User: How can a binder cover exposed methionines and leucines while satisfying the lysines and polar loop beside them? That is the problem at this site on a fibronectin type-III domain of human receptor-type tyrosine-protein phosphatase S.

Target: SPKNFKVKMIMKTSVLLSWEFPDNYNSPTPYKIQYNGLTLDVDGRTTKKLITHLKPHTFYNFVLTNRGSSLGGLQQTVTAWTAFN

Starting 93-residue minibinder: GKVLLYVDGRPPITISVDAAERVLRRRFSSRTLRRHARRLRRIFRRARRSPSTQLWLAIERDDDSGRYTAALWSDDDDDVIQLEDDDDDDDDQ

The predicted pose of the binder on its target:
């Protein structure tokens, strides 16, 4: 699973999220990011995602997981308040 | 290369590297741009030299303060250049 899931930049209506590839990442698998009841598919070869269309000054909980869950499929969670309007 | 520009969460548009530099110059003070000058020159030079390089530029304005924030990055680099203009009339702050 990916590691070091974090918020890289907070804006008014967007949040940039980042993570790192797992150790021994020979066969990249896709990820997903879930927030506010939505699910975004993320290419397993990427380490950043800009989340857009968020409300200003609003609390969001973002969960990153392997899309094709396995024995070691871990979830990571970060939170953010978007900036004021 | 090309730059995908997001302004205040609107659907992105594709612009040139030169246009992206102009966008930054119009929205951020010279002081702010000088603080990041080496990193900005490097990322833009790389994009100009490599047609396959894709940059992302997200810019938003804080309506209360009038200040801009921005993030500039590429797919193949872990470095994210973060810009925030200072809200002061004096550099001595």
């Amino acid at each position: 699973s990916p590691k070091n899931f974090k918020v890289k930049m907070i804006m008014k209506t967007s949040v940039l999220l980042s993570w790192e590839f797992p150790d021994n990442y020979n066969s990249p698998t896709p990820y997903k990011i879930q927030y506010n009841g939505l699910t975004l598919d993320v290419d397993g070869r990427t380490t950043k995602k800009l989340i857009t269309h968020l409300k200003p000054h609003t609390f969001y909980n973002f969960v990153l997981t392997n899309r094709g869950s396995s024995l070691g499929g871990l979830q990571q969670t970060v939170t953010a308040w978007t900036a004021f309007n | 290369g090309k730059v995908l520009l997001y302004v205040d969460g609107r659907p992105p548009i594709t612009i040139s590297v030169d246009a992206a530099e102009r966008v930054l110059r119009r929205r951020f003070s010279s002081r702010t741009l000088r603080r990041h000058a080496r990193r900005l020159r490097r990322i833009f030079r790389r994009a100009r030299r490599s047609p396959s390089t894709q940059l992302w530029l997200a810019i938003e304005r804080d309506d209360d303060s009038g200040r801009y924030t921005a993030a500039l990055w590429s797919d193949d680099d872990d470095d994210v250049i973060q810009l925030e203009d200072d809200d002061d009339d004096d550099d001595d702050q």

Model: Burying nonpolar surface is generally favorable, but polar groups that lose water need new partners. Every structure and binding effect here is a computed prediction, not a measurement.

User: Binder Ile59 grazes target Met11, and Trp73, on strand 4, rests against target Leu16, Lys48 and Leu50. Does Ile59→Val + Trp73→Tyr improve complementarity?

Model: No, predicted binding is essentially unchanged, so the starting design remains the parent, the best so far. Tyr73 keeps target Leu16 and Lys48 but loses Leu50, suggesting that a smaller aromatic ring suffices.

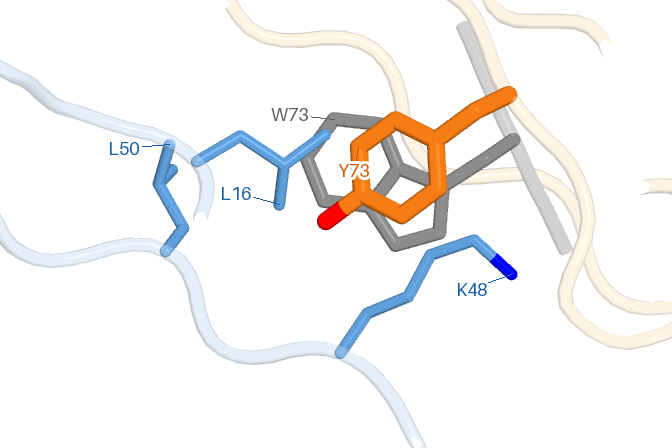
Trp73→Tyr, with the old side chain gray, the new one orange, and target Leu16, Lys48 and Leu50 blue. In every panel, a dashed line is a polar contact in that particular model; only those that persist from model to model count as bonds in the text.

User: Binder Tyr6 touches target Leu50 and Thr52, while Glu60, on strand 3, hydrogen-bonds to the target's Lys12–Ser14 loop. Does Tyr6→Trp + Glu60→Val do anything to binding?

Model: Yes, it greatly weakens predicted binding, and no reliable pose emerges. Valine cannot make those hydrogen bonds, though the bulkier Trp6 may also contribute.

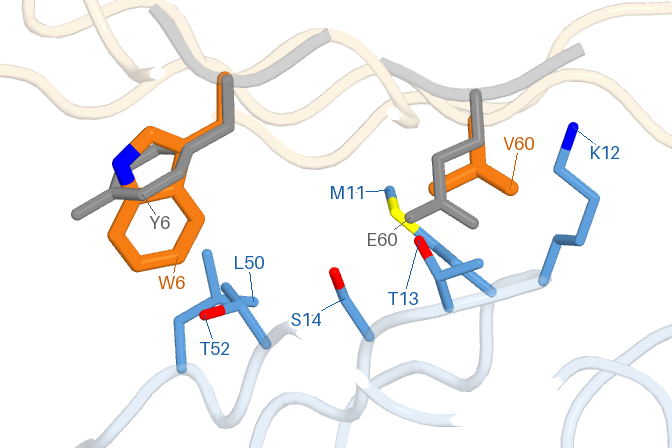
Tyr6→Trp + Glu60→Val laid onto the parent's pose, with target Met11–Ser14, Leu50 and Thr52.

User: Binder Asp62 brushes target Asn85. Will Asp62→Gln + Trp73→Gln, which also replaces the ring on the target's leucines, give stronger engagement?

Model: No, predicted engagement is far weaker, and the binder's placement is uncertain. Glutamine probably covers the leucines poorly, although neither mutation is tested alone.

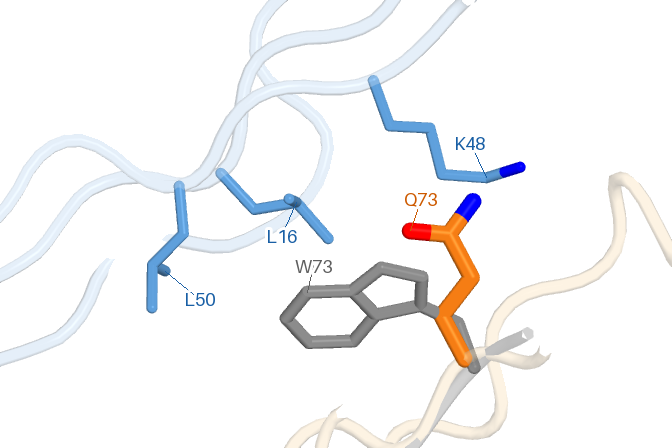
Trp73→Gln laid onto the parent's pose, with target Leu16, Lys48 and Leu50.

User: Binder Tyr6 and Trp73 both contact target Leu50. Judge Tyr6→Met + Trp73→Asn: does binding drop?

Model: Yes, it is predicted to drop. There is no trustworthy pose, but removing both rings plausibly uncovers that nonpolar patch.

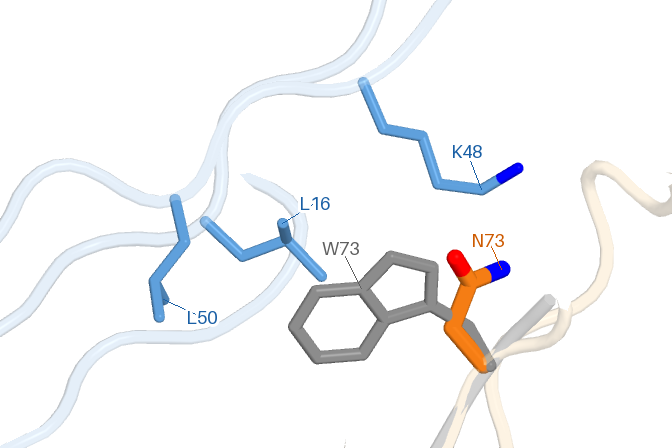
Trp73→Asn laid onto the parent's pose, with target Leu16, Lys48 and Leu50.

User: In the binder's loops, Asp63 forms a salt bridge with target Lys12, and Val80 touches target Lys8, Leu16 and Lys48. What happens with Asp63→Ala + Val80→Trp?

Model: Predicted binding stays put. The bridge disappears, Trp80 lies against target Lys8 and Met9, and binder Asp77 trades its backbone hydrogen bond to target Lys48 for a salt bridge. Gains and losses may cancel.

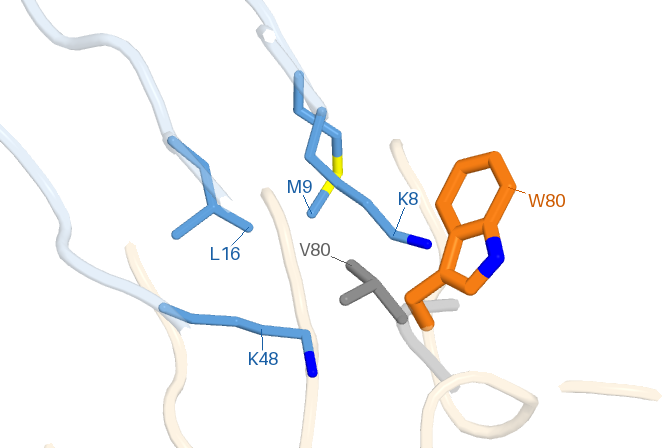
Val80→Trp with target Lys8, Met9, Leu16 and Lys48.

User: Binder loop residue Asp8 just reaches target Thr13. Does Asp8→Leu improve the fit?

Model: No, computed binding is about the same. Leucine settles against Thr13, while binder Val80 loses target Lys48, apparently for no net benefit.

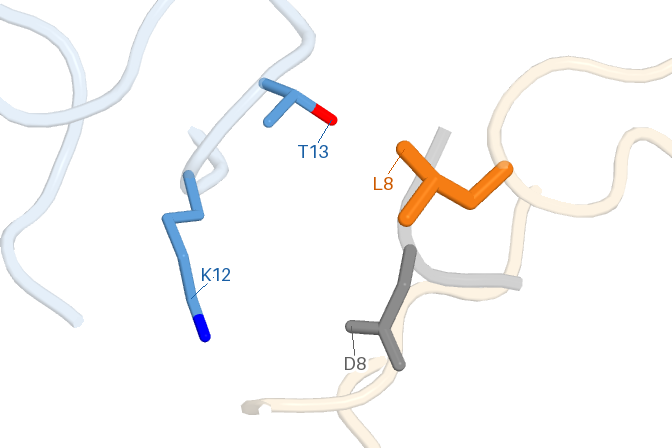
Asp8→Leu with target Lys12 and Thr13.

User: Binder Asp77 has that backbone bond to target Lys48, and Leu83 has no stable contact. Does Asp77→Phe + Leu83→Met affect binding at all?

Model: Not really, it is predicted to be neutral. Phe77 only skims Lys48 and Met83 finds no steady partner, so the bond seems dispensable.

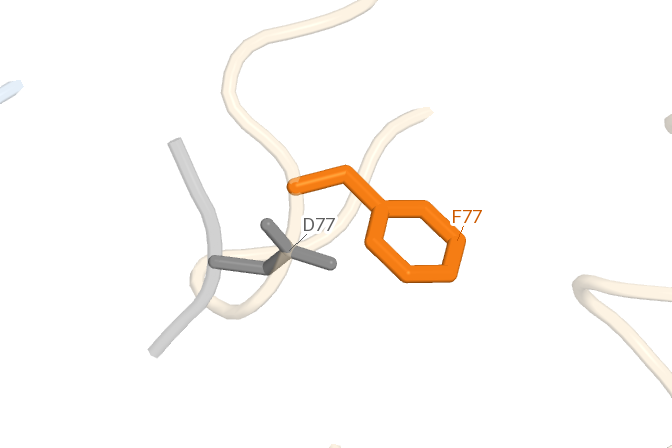
Asp77→Phe, with no target residue near enough to draw.

User: Binder Arg61 makes a backbone hydrogen bond to target Lys12. Will Arg61→Gln + Val80→Trp, again replacing the valine on target Leu16, engage more strongly?

Model: No, about as strongly in the model. Gln61 loses that bond, as binder Asp77 does its own, and Trp80 again meets target Lys8 and Met9. The extra bulk seems merely to relocate contact.

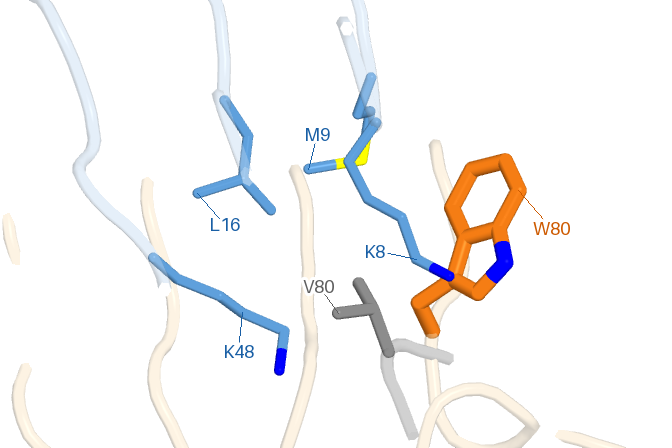
Val80→Trp with target Lys8, Met9, Leu16 and Lys48.

User: Binder Glu60 bonds to the target loop's backbone and hydroxyls, while Asp78 grazes target Lys8 and Lys48. Does binding drop with Glu60→Asp + Asp78→Tyr?

Model: Yes, predicted binding drops, with no dependable pose. Aspartate keeps the charge but may be too short for those bonds; Tyr78 could also cost something.

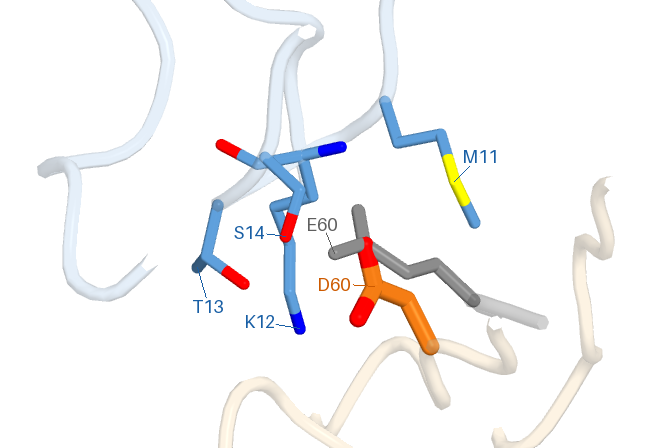
Glu60→Asp with target Met11, Lys12, Thr13 and Ser14.

User: In the binder's loops, Asp64 brushes target Asn85 and Asp75 has no steady partner. What happens with Asp64→Glu + Asp75→Gln?

Model: Predicted binding goes up, and this mutant becomes the parent. Glu64 still only brushes Asn85 and Gln75 gains no lasting contact, so the contacts do not explain the gain.

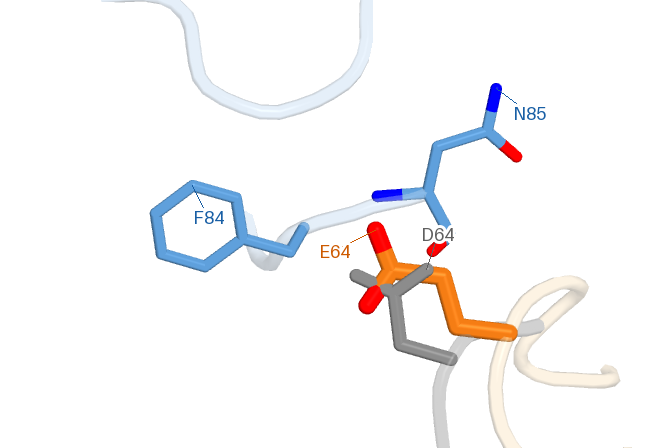
Asp64→Glu with target Phe84 and Asn85.

User: Binder Asp8 lightly touches target Lys12 and Thr13, and Ala71, on strand 4, sits against target Met9. Does Asp8→Glu + Ala71→Leu improve complementarity?

Model: Yes, predicted binding improves, and both mutations join the parent. Glu8 forms a salt bridge with target Lys12, Leu71 spans target Met9 and Met11, and binder Val80 also gains Met9, though binder Gln82 loses a bond to target Lys8's backbone. Longer reach and fuller methionine coverage could each help.

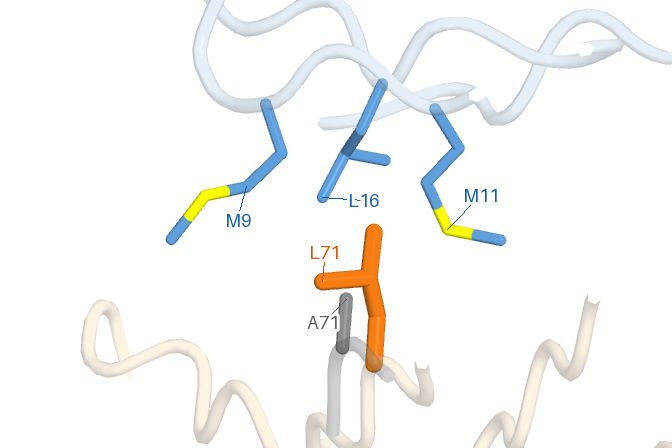
Ala71→Leu with target Met9, Met11 and Leu16.

User: Binder Asp63 pairs with target Lys12 and touches target Asn85. Does Asp63→Thr do anything?

Model: Not really, the computed effect is neutral. Thr63 gives up the salt bridge and hydrogen-bonds to Asn85. As with alanine there, that bridge appears optional.

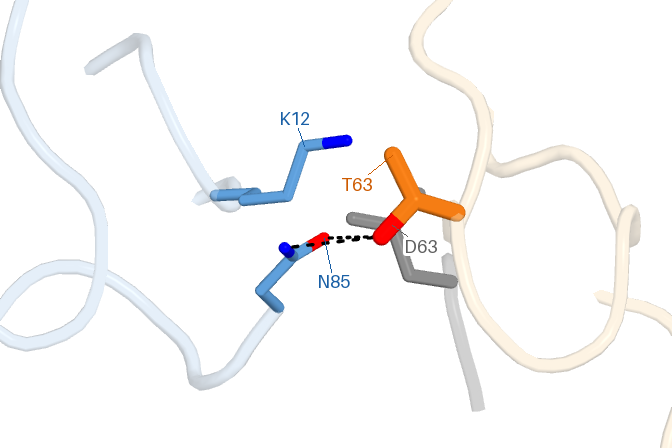
Asp63→Thr with target Lys12 and Asn85.

User: Binder Glu8 pairs with target Lys12, while Glu64 now lacks a steady contact. Will Glu8→Val + Glu64→Pro engage the target more strongly?

Model: No, less strongly by prediction. Val8 hardly reaches target Thr13, and Pro64 rests on target Asn85. Losing the salt bridge is a plausible cause, but proline may also strain its loop.

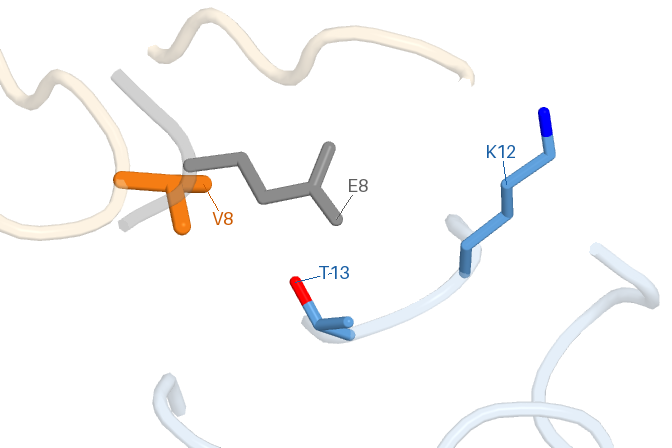
Glu8→Val with target Lys12 and Thr13.

User: Binder Gln82, on strand 5, grazes target Met9. Judge Gln82→Arg: does binding drop?

Model: No, predicted binding climbs, and this mutant is the new parent. Arg82 hydrogen-bonds to the backbone of target Ile10, probably because its longer side chain can deliver a donor to the carbonyl.

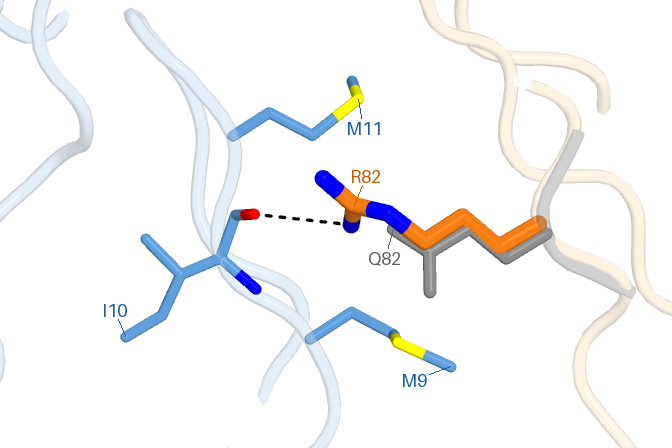
Gln82→Arg with target Met9, Ile10 and Met11.

User: Binder Asp78 now forms a salt bridge with target Lys8, and Val80 touches target Lys8, Met9 and Leu16. What happens with Asp78→Trp + Val80→Ile?

Model: Predicted binding goes down. Ile80 keeps those contacts and adds target Lys48, but Trp78 has no stable partner. The lost charge pair is the likelier cause, though it is not isolated.

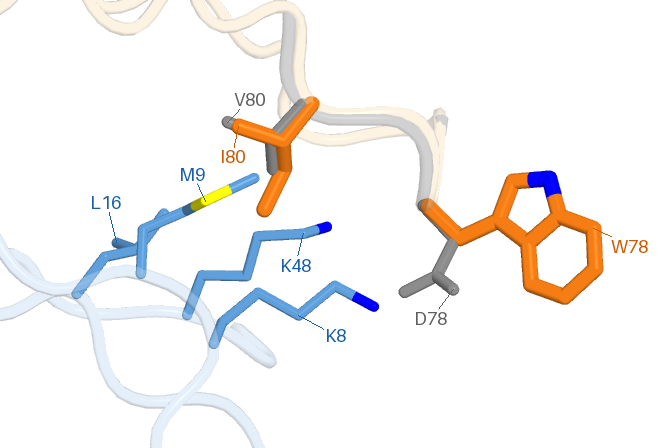
Asp78→Trp + Val80→Ile with target Lys8, Met9, Leu16 and Lys48.

User: Binder His36, in helix 2, has no steady target contact, and Asp77 bonds through its backbone to target Lys48. Does His36→Asn + Asp77→Glu improve the fit?

Model: No, modeled binding is essentially unchanged. Asn36 stays unengaged, and Glu77 keeps the bond, as is reasonable for a main-chain interaction.

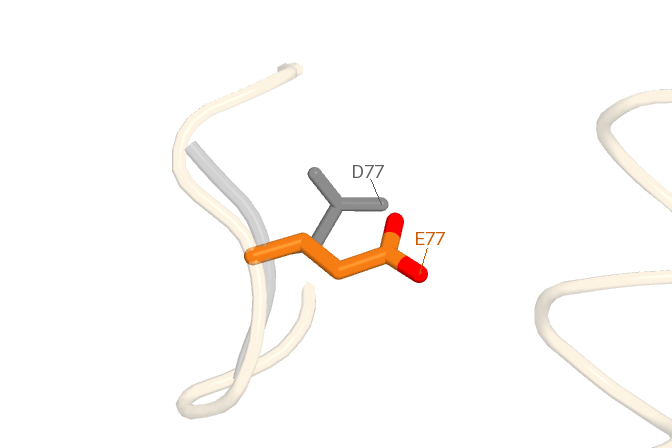
Asp77→Glu, with no target residue near enough to draw.

User: Binder Glu8 and Glu60 both engage the target loop around Lys12. Does Glu8→Gln + Glu60→Ile change binding at all?

Model: Yes, it sharply weakens predicted binding. Gln8 hydrogen-bonds to target Thr13, Ile60 touches only target Met11, and binder Arg61, Thr69 and Trp73 lose contacts. Binder Asp62 and Glu64 now pair with target Lys12, but apparently cannot replace the lost hydrogen-bond network.

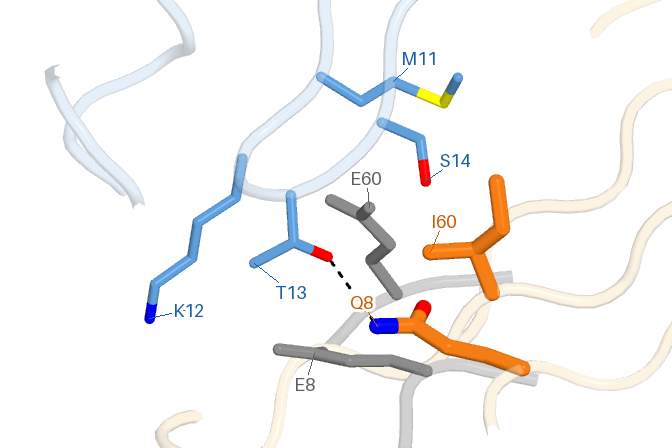
Glu8→Gln + Glu60→Ile with target Met11, Lys12, Thr13 and Ser14.

User: Binder Arg61 has its backbone bond to target Lys12, and Gln75 has no steady contact. Will Arg61→Pro + Gln75→Met engage more strongly?

Model: No, about as strongly in the prediction. Pro61 keeps the bond, and Met75 lies along target Thr46, Thr47 and Lys48. However, binder Glu8 shifts from target Lys12 to Thr13 and binder Tyr6 leaves target Leu50, perhaps offsetting that gain.

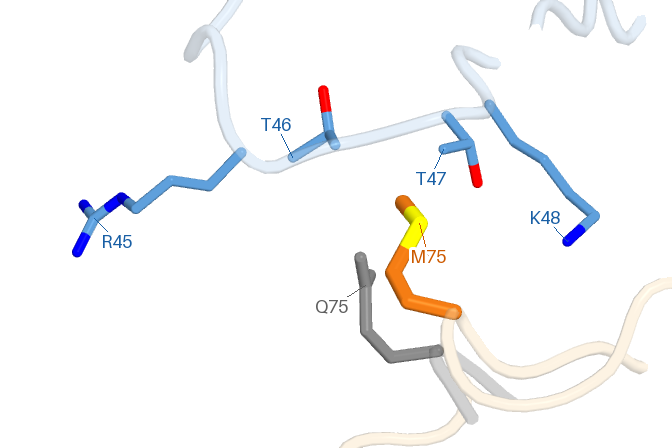
Gln75→Met with target Arg45, Thr46, Thr47 and Lys48.

User: On binder strand 3, Ala58 touches target Leu50 and Glu60 holds the target loop. Judge Ala58→Gly + Glu60→Asn: does binding drop?

Model: Yes, predicted binding drops steeply, leaving no reliable pose. Asparagine lacks glutamate's reach and charge, and glycine may both remove packing and loosen the strand.

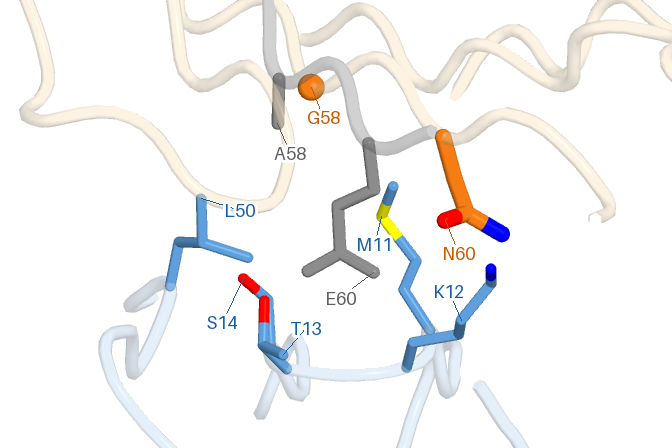
Ala58→Gly + Glu60→Asn with target Met11–Ser14 and Leu50.

User: Which design comes out best overall?

Model: The parent carrying Asp8→Glu + Asp64→Glu + Ala71→Leu + Asp75→Gln + Gln82→Arg. It is predicted to bind far better than the start, with a confidently modeled interface.

Final sequence: GKVLLYVEGRPPITISVDAAERVLRRRFSSRTLRRHARRLRRIFRRARRSPSTQLWLAIERDDESGRYTALLWSQDDDDVIRLEDDDDDDDDQ

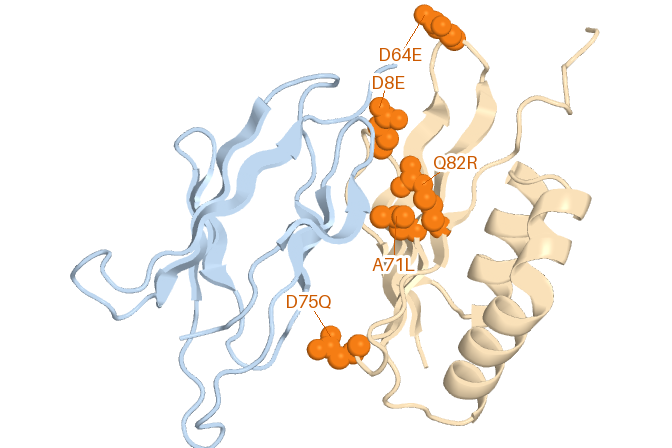
The final complex, with the target pale blue, the binder pale orange, and side chains that differ from the start as orange spheres.

User: What does this target want from a binder?

Model: Above all, the predictions favor glutamate at binder position 60, bonding to the backbone of target Lys12, Thr13 and Ser14 and to both hydroxyls. Every mutant replacing it fares worse, even with aspartate, though each carries a second mutation.

They also favor nonpolar cover: an aromatic ring at binder position 73 over the target's leucine patch, binder Tyr6 and Ala58 against target Leu50, binder Leu71 across target Met9 and Met11, and binder Val80 alongside. Around these, they favor binder Glu8 and Asp78 pairing with target Lys12 and Lys8, respectively, and binder Arg82 reaching target Ile10's backbone, the only gain traced to a single mutation.

They argue against shortening or neutralizing binder Glu60, putting a polar amide at 73, or exchanging the lysine-paired acids at 8 and 78 for nonpolar residues. Extra bulk at 77 or 80 brings no predicted advantage in these mutants.